Biochemist: The target is a putative bacterial 5'(3')-deoxyribonucleotidase, with this sequence: MNNLEKKIVYVDMDFTLCDFGASYLQYKQLHPEEAFPHSVPGFFIGLAPTLGAIETFQWLNEKQDIDLYILTAPSIRNPHSYTEKRLWVEKHLGLEAAYKLIISPNKGLNKGHYLIDDYTEGKGQENFEGKILQFGSKEFPDWKSVQSFFERGY

The starting design is a 66-residue minibinder: MEELLKELKKKDLKEAKYAFREIFRKFFRLVEKNQSEKAVFKIQKKYLKFLEELKKLIKEKKKEEQ

A model of the two together, with the target as the first chain:
Amino acid sequence: MNNLEKKIVYVDMDFTLCDFGASYLQYKQLHPEEAFPHSVPGFFIGLAPTLGAIETFQWLNEKQDIDLYILTAPSIRNPHSYTEKRLWVEKHLGLEAAYKLIISPNKGLNKGHYLIDDYTEGKGQENFEGKILQFGSKEFPDWKSVQSFFERGY
Amino acid sequence: MEELLKELKKKDLKEAKYAFREIFRKFFRLVEKNQSEKAVFKIQKKYLKFLEELKKLIKEKKKEEQ
């Protein structure tokens, strides 16, 4: 195996690893008076993983020719989002994954080969020079489809 | 949005999930562009009932596929 050259893969959190939409809707049902559920302490640490997220992340991380990172934008309105995203990663993916967490307002500053993200622009993704696998698109509707992509060769 | 729900009832789980994600993204981009609570509440009033109904539809379709 050639360990001299690894593919750098980035994975987004909100709407990708984390089920942001479900938690947002649930919070609004319980607390209709809160305009910004994602600004409430506890919102981010309480997010459930999306179906298959943990398993696929671990599967990618086991590949000797992949250097896997989490690349997520902070929630500017919520200063707790930085800490809670760090805690979420440790809780669901383990301390090892926390060493690979990048919180950045501009995802285009990071060199890499692949970015798994539900957006293709708006947080600097438009300047990412690698390939974006748009999570939730018709091509990549779920984690099974992402795994199939990597199984075909990268 | 009532006509879109009618169309989505005829489609499979995969297409219903896709529609939910696309509409939620559009909704949340509008929320992020607005700093006032008043503007955000108006956007929420416009979108949230539909998103809730679509989420319920997706849950029903999951039961049908089991």

How does it sit on the target?

Structural biologist: All structures and binding outcomes here come from computed models of the complex, not from measurements. The binder uses its second and third helices. On helix 2, Phe20, Phe24, Phe27 and Phe28 cover a largely hydrophobic patch formed by the target's Phe15, Phe20, Gly21, Tyr24, Leu25 and His38. The binder's Arg25, Arg29 and Glu32 face a target loop carrying Tyr119, Glu121 and Lys123. Helix 3 runs along the target from Leu25 to Phe36.

Biochemist: What happens with K14E+R21M+F27T?

Structural biologist: It gives a large predicted loss. In the starting design, binder Arg21 lies against target Gly136 and hydrogen-bonds to the backbone of Pro141, binder Phe27 rests on target Tyr24, and binder Lys14 has no stable partner. The mutant cannot be placed reliably, so there are no new contacts to explain the loss.

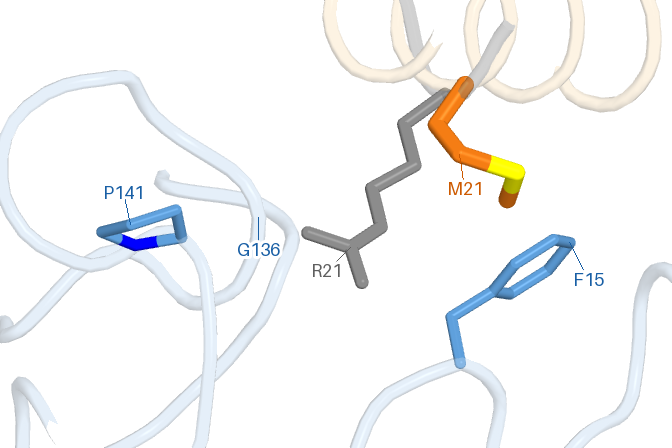
Binder replacement R21M near target Phe15, Gly136 and Pro141, with the old side chain gray, the new one orange and target residues blue. Only one of the repeated predictions is pictured each time, with dashes for its possible hydrogen bonds; only those that persist from model to model count as bonds in the text.

Biochemist: How does K14Q+E37S+Q44L fare?

Structural biologist: The predicted loss is again large. Gln44, on binder helix 3, hydrogen-bonds to target Tyr24, Lys28 and the Ala35 backbone. Leucine cannot form those bonds and finds no lasting contact. Binder Ser37 also gives up target Ala35, while Gln14 only grazes target Pro141 and Asp142. I suspect the lost hydrogen bonds, though the replacements are not separated.

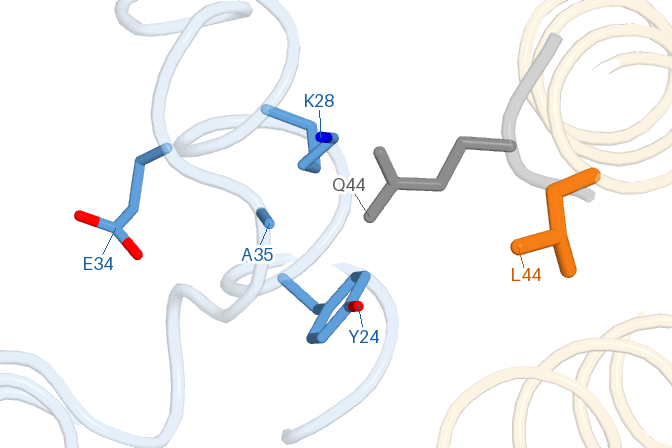
Q44L with target Tyr24, Lys28, Glu34 and Ala35.

Biochemist: What about F24M+F28M+L48V?

Structural biologist: Predicted binding is about the same, so the starting design remains the incumbent, the best so far. Binder Met24 keeps the ring's contacts with target Phe15, Gly21, Tyr24 and Leu25, and Met28 keeps target Phe15, Phe20 and Tyr24 but loses His38. Flexible, nonpolar methionine seems a fair substitute here. Binder position 48 shifts from target Lys28 to Leu25, and binder Glu32 loses its salt bridge to target Lys123.

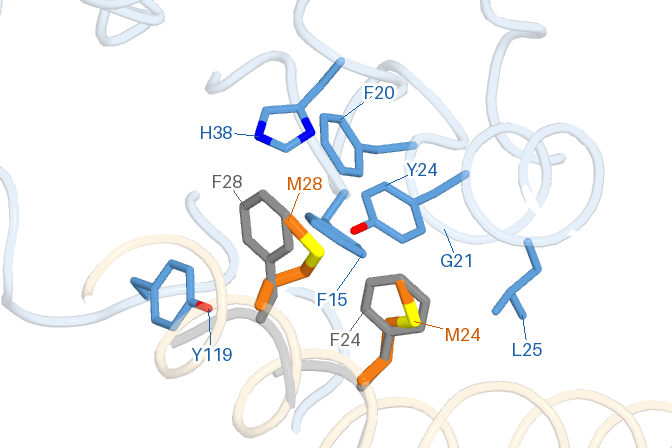
F24M+F28M with target Phe15, Phe20, Gly21, Tyr24, Leu25 and His38.

Biochemist: And F20Y+L48V+K55L?

Structural biologist: That is a predicted gain, and the mutant becomes the incumbent. On binder helix 3, Lys55 hardly reaches target Ala22, whereas Leu55 settles against it, plausibly burying its methyl group. Binder Tyr20 keeps the contact with target Leu25, and binder Glu52 moves there from target Gln29, while Val48 only brushes the target. Leu55 is a tempting explanation, but the gain belongs to the set.

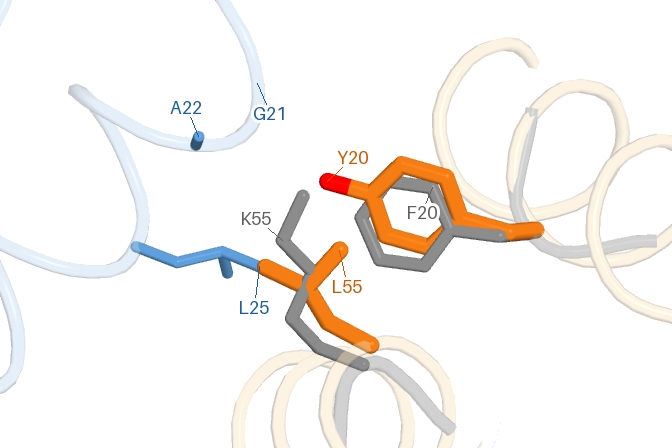
F20Y+K55L with target Gly21, Ala22 and Leu25.

Biochemist: On that background, what does E37T+F41Y+E52R do?

Structural biologist: It leaves the prediction essentially level, and the incumbent stays. Binder Thr37 contacts target Phe36 as well as Ala35. Binder Tyr41 adds a hydrogen bond to the target's Glu33 backbone but loses Glu34, and binder position 52 trades target Leu25 for Gln29. These exchanges along helix 3 may offset one another.

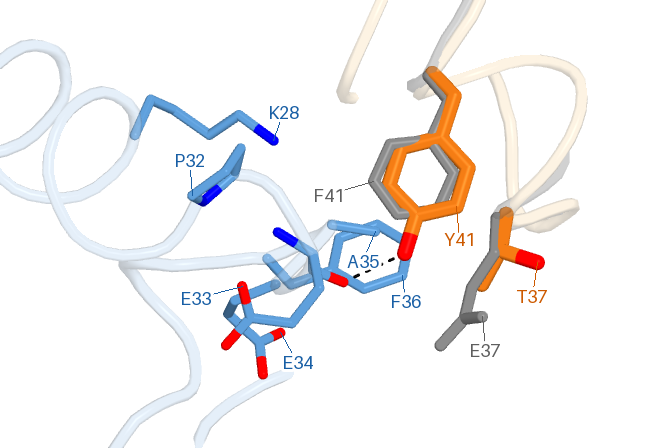
F41Y+E37T with target Glu33, Glu34, Ala35 and Phe36.

Biochemist: What comes of V31R+E32D+S36Q?

Structural biologist: A large predicted loss, with no dependable placement of the binder. In the incumbent, Val31 skims target Tyr24 and His38, Glu32 pairs with target Lys123, and the loop residue Ser36 has no regular partner. Arginine might crowd the interface, and the shorter aspartate might miss the lysine, but both ideas are conjecture.

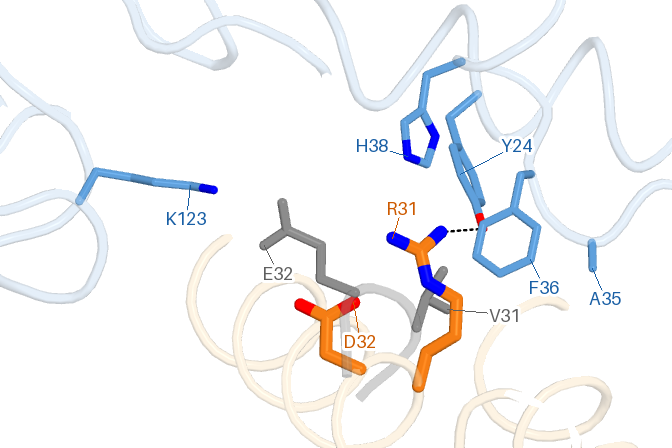
V31R+E32D with target Tyr24, His38 and Lys123.

Biochemist: How about Y20M+R29H+L51I?

Structural biologist: This mutant suffers a large predicted loss. Binder Arg29 lies on target Tyr119 and forms a salt bridge with Glu121. Histidine, shorter and mostly neutral, loses the bridge and scarcely reaches the ring. Binder Met20 and Glu52 both let go of target Leu25, although Ile51 stays on it. Both the charged and the hydrophobic regions may contribute.

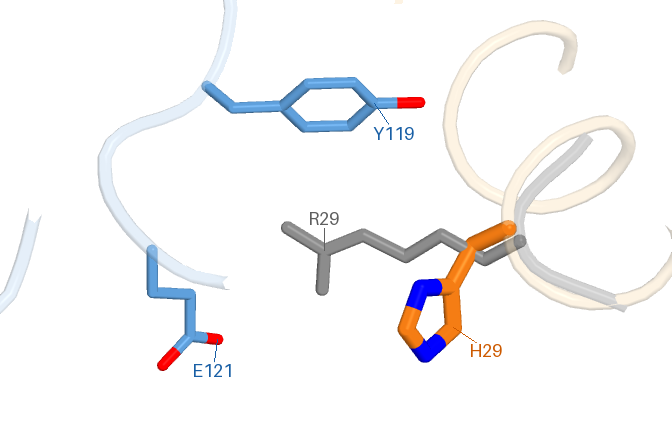
R29H with target Tyr119 and Glu121.

Biochemist: Where does F27M+V48A+L51M land?

Structural biologist: Far behind the incumbent, a large predicted loss. Binder Met27 only glances off target Tyr24, where phenylalanine sits firmly, and Ala48 loses valine's light touch on target Leu25 and Lys28. Binder Met51 still meets Leu25. Thinner packing probably outweighs the additions elsewhere, including a salt bridge from binder Glu15 to target Lys138.

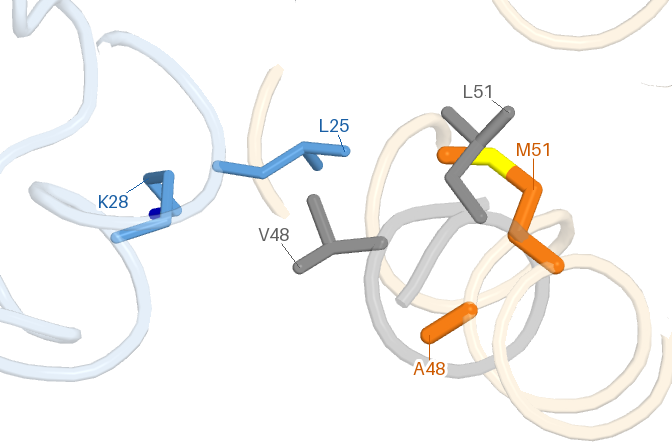
L51M+V48A with target Leu25 and Lys28.

Biochemist: And F27Y+E37L+L51I?

Structural biologist: The models show a predicted loss. Binder Tyr27 adds a hydrogen bond to target Tyr24, and Ile51 keeps target Leu25. Binder position 37, however, moves from target Ala35 to Phe36, and the binder's Gln35, Val40 and Phe41 lose target Arg77, Ala35 and Glu34 respectively. The beginning of helix 3 may be seated less well.

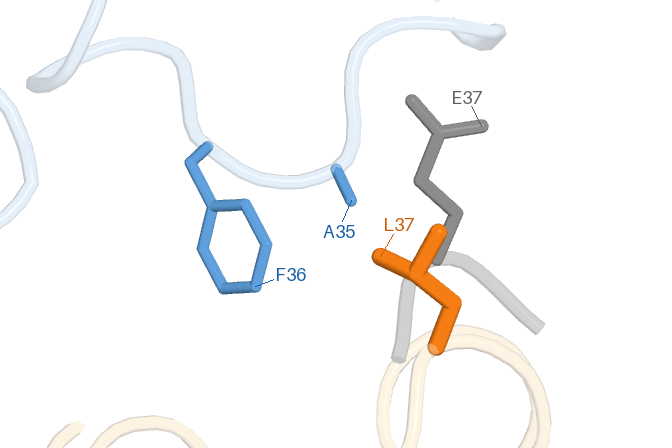
E37L with target Ala35 and Phe36.

Biochemist: What is the result for F24L+Q35A+L55F?

Structural biologist: Another predicted loss. Binder Leu24 retains target Phe15 but no longer reaches Gly21, Tyr24 or Leu25. Binder Ala35 cannot make glutamine's hydrogen bond to target Arg77, and Phe55 loses leucine's contact with target Ala22. Positions 24 and 55 both remain hydrophobic, which suggests that shape matters too.

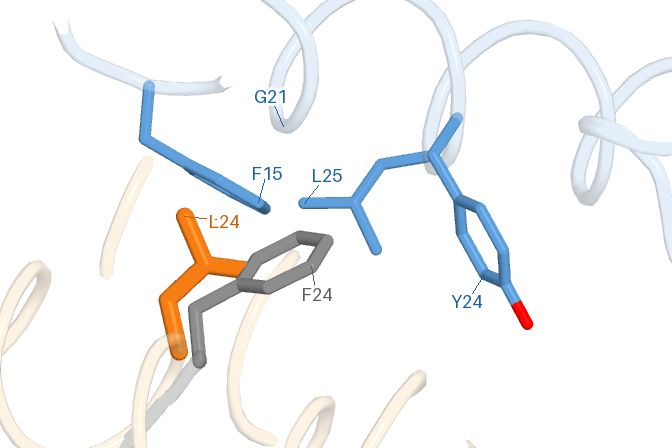
F24L with target Phe15, Gly21, Tyr24 and Leu25.

Biochemist: What does R21Q+R25F+L51I bring?

Structural biologist: It brings a large predicted loss. Binder Phe25 still lies on target Tyr119, but arginine's hydrogen bond to the target's Asp118 backbone is gone, so this loop may want a polar partner. Binder Gln21 keeps target Gly136 and Ile51 keeps target Leu25, yet binder Tyr20 and Glu52 slip off that leucine, another possible cause.

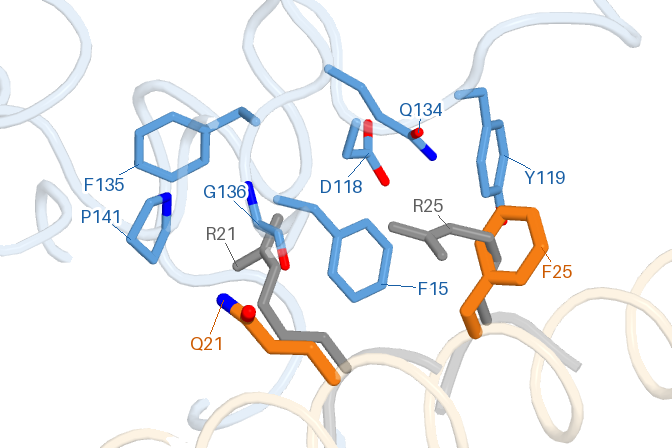
R25F+R21Q with target Asp118, Tyr119, Gly136 and Pro141.

Biochemist: How does F24M+Q35D+K62R compare?

Structural biologist: No appreciable change is predicted, so it is not carried forward. Binder Met24 covers target Phe15, Gly21 and Tyr24 but drops Leu25, which binder Val48 now contacts. In the binder's loop, Asp35 turns a hydrogen bond with target Arg77 into a salt bridge, with no evident net benefit. Binder position 62 stays out of the interface.

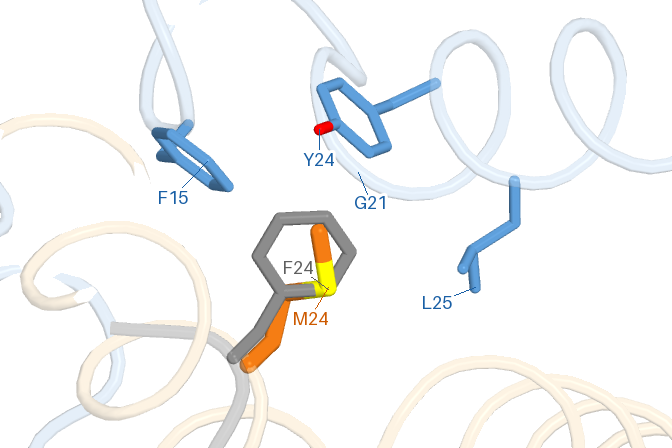
F24M with target Phe15, Gly21, Tyr24 and Leu25.

Biochemist: And F24M+N34Q+E52V?

Structural biologist: A predicted gain makes this the new incumbent. Binder Met24 preserves phenylalanine's contacts. Binder Gln34 forms a backbone hydrogen bond with target Arg77, whereas asparagine merely brushes target Phe36. Binder Val52 reaches target Gln29 as well as Leu25, and binder Val48 closes onto Leu25 too. Removing a charge beside that leucine plausibly helps. The earlier mutants with Met24 are neutral, which points toward the other two replacements without isolating either.

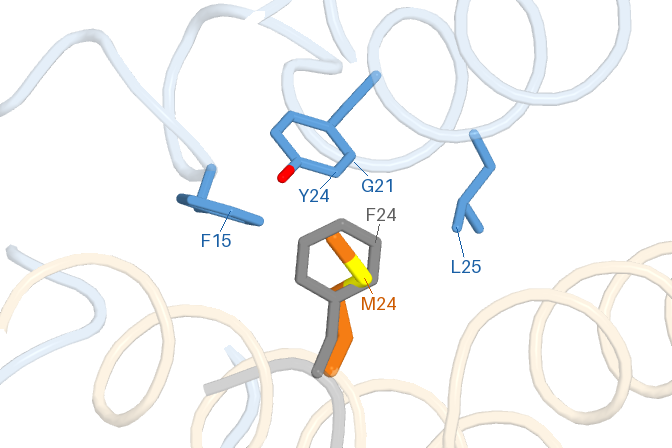
F24M with target Phe15, Gly21, Tyr24 and Leu25.

Biochemist: From there, what happens with Q35W+L51W+V52N?

Structural biologist: There is a large predicted loss. Binder Trp35 gains contact with target Arg77 and Trp51 stays on target Leu25, but the polar Asn52 leaves that leucine and hardly meets target Gln29. Binder Tyr20 and Met24 lose Leu25 too, and Met24 also loses target Tyr24. The bulky Trp51 may be prying its neighbors off the patch.

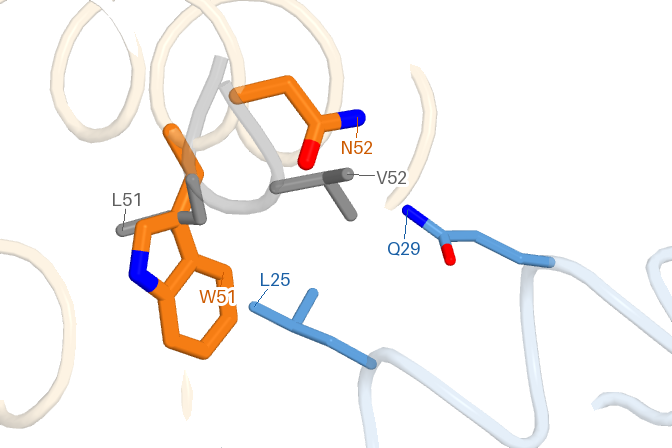
V52N+L51W with target Leu25 and Gln29.

Biochemist: What about F27Y+V40T+Q44F?

Structural biologist: The predicted loss is large here too. Binder Phe44 still leans on target Lys28 but forfeits glutamine's hydrogen bonds. Binder Thr40 keeps target Ala35 and loses Phe36, while Tyr27 remains on target Tyr24. Together with the earlier leucine at position 44, this suggests that nonpolar bulk cannot stand in for the amide.

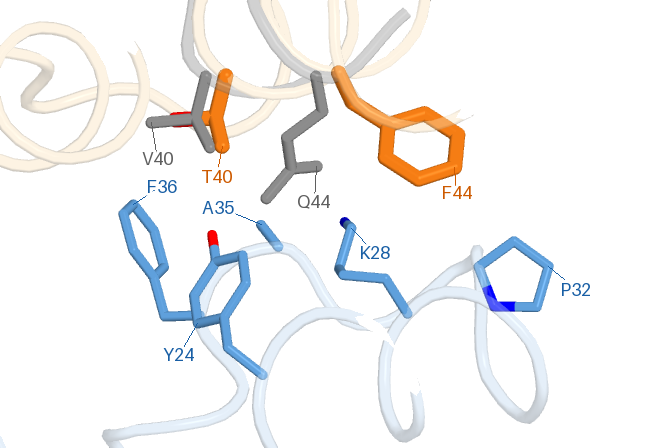
Q44F+V40T with target Tyr24, Lys28, Ala35 and Phe36.

Biochemist: How does Y20M+R25Y+E32Q turn out?

Structural biologist: As a large predicted loss. Binder Gln32 lacks the charge to pair with target Lys123 and disengages, and Met20 keeps only a faint contact with target Leu25. Binder Tyr25 stays against target Tyr119, exchanging a backbone hydrogen bond there for a bond to target Asp118. That new bond apparently cannot compensate, and binder Met24 and Phe28 also lose target Tyr24 and His38 respectively.

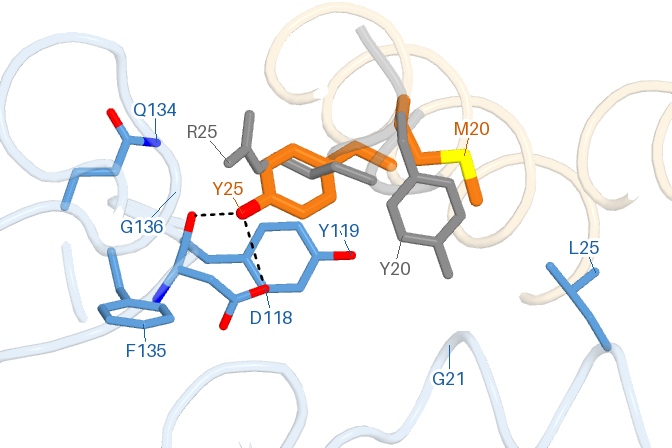
R25Y+Y20M with target Gly21, Leu25, Asp118 and Tyr119.

Biochemist: And F28E+E32Y+Q44L?

Structural biologist: It shows a large predicted loss, and the modelled complex is too uncertain to read. Binder Glu28 would put a charge where phenylalanine nestles among target Phe15, Phe20, Tyr24 and His38, which is likely costly. The other replacements remove the groups that bond to target Lys123, Tyr24, Lys28 and Ala35, so no single cause can be assigned.

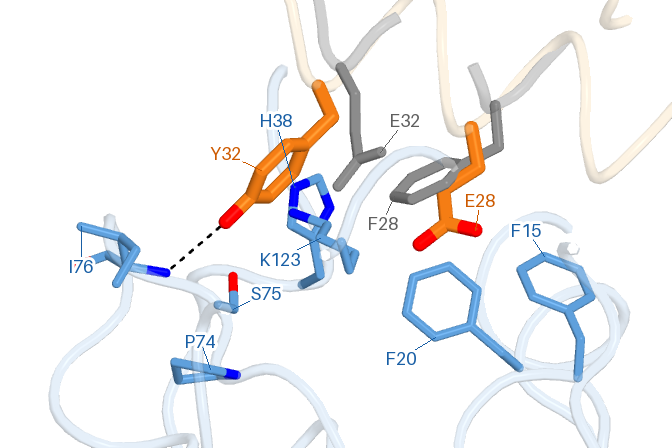
F28E+E32Y with target Phe15, Phe20, His38 and Lys123.

Biochemist: Which design comes out best overall?

Structural biologist: The incumbent carrying F20Y+F24M+N34Q+L48V+E52V+K55L, a predicted gain over the start with a confidently modelled interface. Its sequence is: MEELLKELKKKDLKEAKYAYREIMRKFFRLVEKQQSEKAVFKIQKKYVKFLVELLKLIKEKKKEEQ

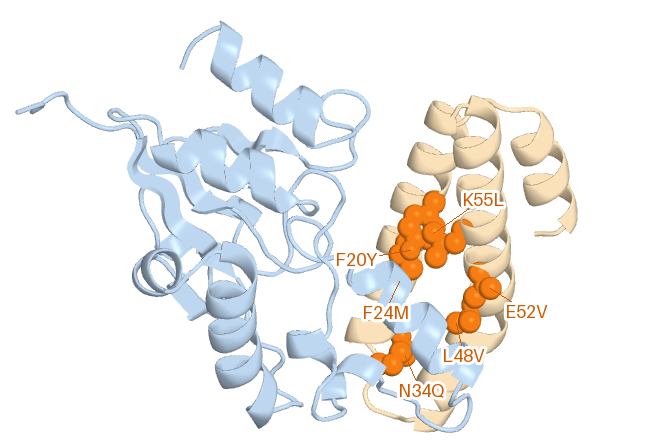
The final complex, with the target pale blue, the binder pale orange and side chains that differ from the start as orange spheres.

Biochemist: So what does this target want from a binder?

Structural biologist: The replacements come in groups, so preferences at single positions are inferences. The predictions favor close hydrophobic cover over target Phe15, Tyr24 and Leu25. On binder helix 2, that means an aromatic ring at 20, phenylalanine at 27, and phenylalanine or methionine at 24 and 28. On helix 3, they favor the moderately sized aliphatic Val48, Leu51, Val52 and Leu55 around target Leu25 and Ala22, with Val40 against target Ala35 and Phe36.

Around that core, they favor matched polar groups: binder Gln44 for target Tyr24, Lys28 and the Ala35 backbone, binder Arg25 and Arg29 for target Tyr119 and Glu121, and binder Glu32 opposite target Lys123, although one neutral mutant does without that bridge. The binder loop near target Arg77 tolerates some polar variation.

The predictions argue against a nonpolar residue at binder position 44, a charge at 28, leucine at 24, large rings at 51 or 55, and giving up the charges at 25, 29 or 32. An added hydrogen bond or salt bridge is not expected to rescue a design that loosens the central packing.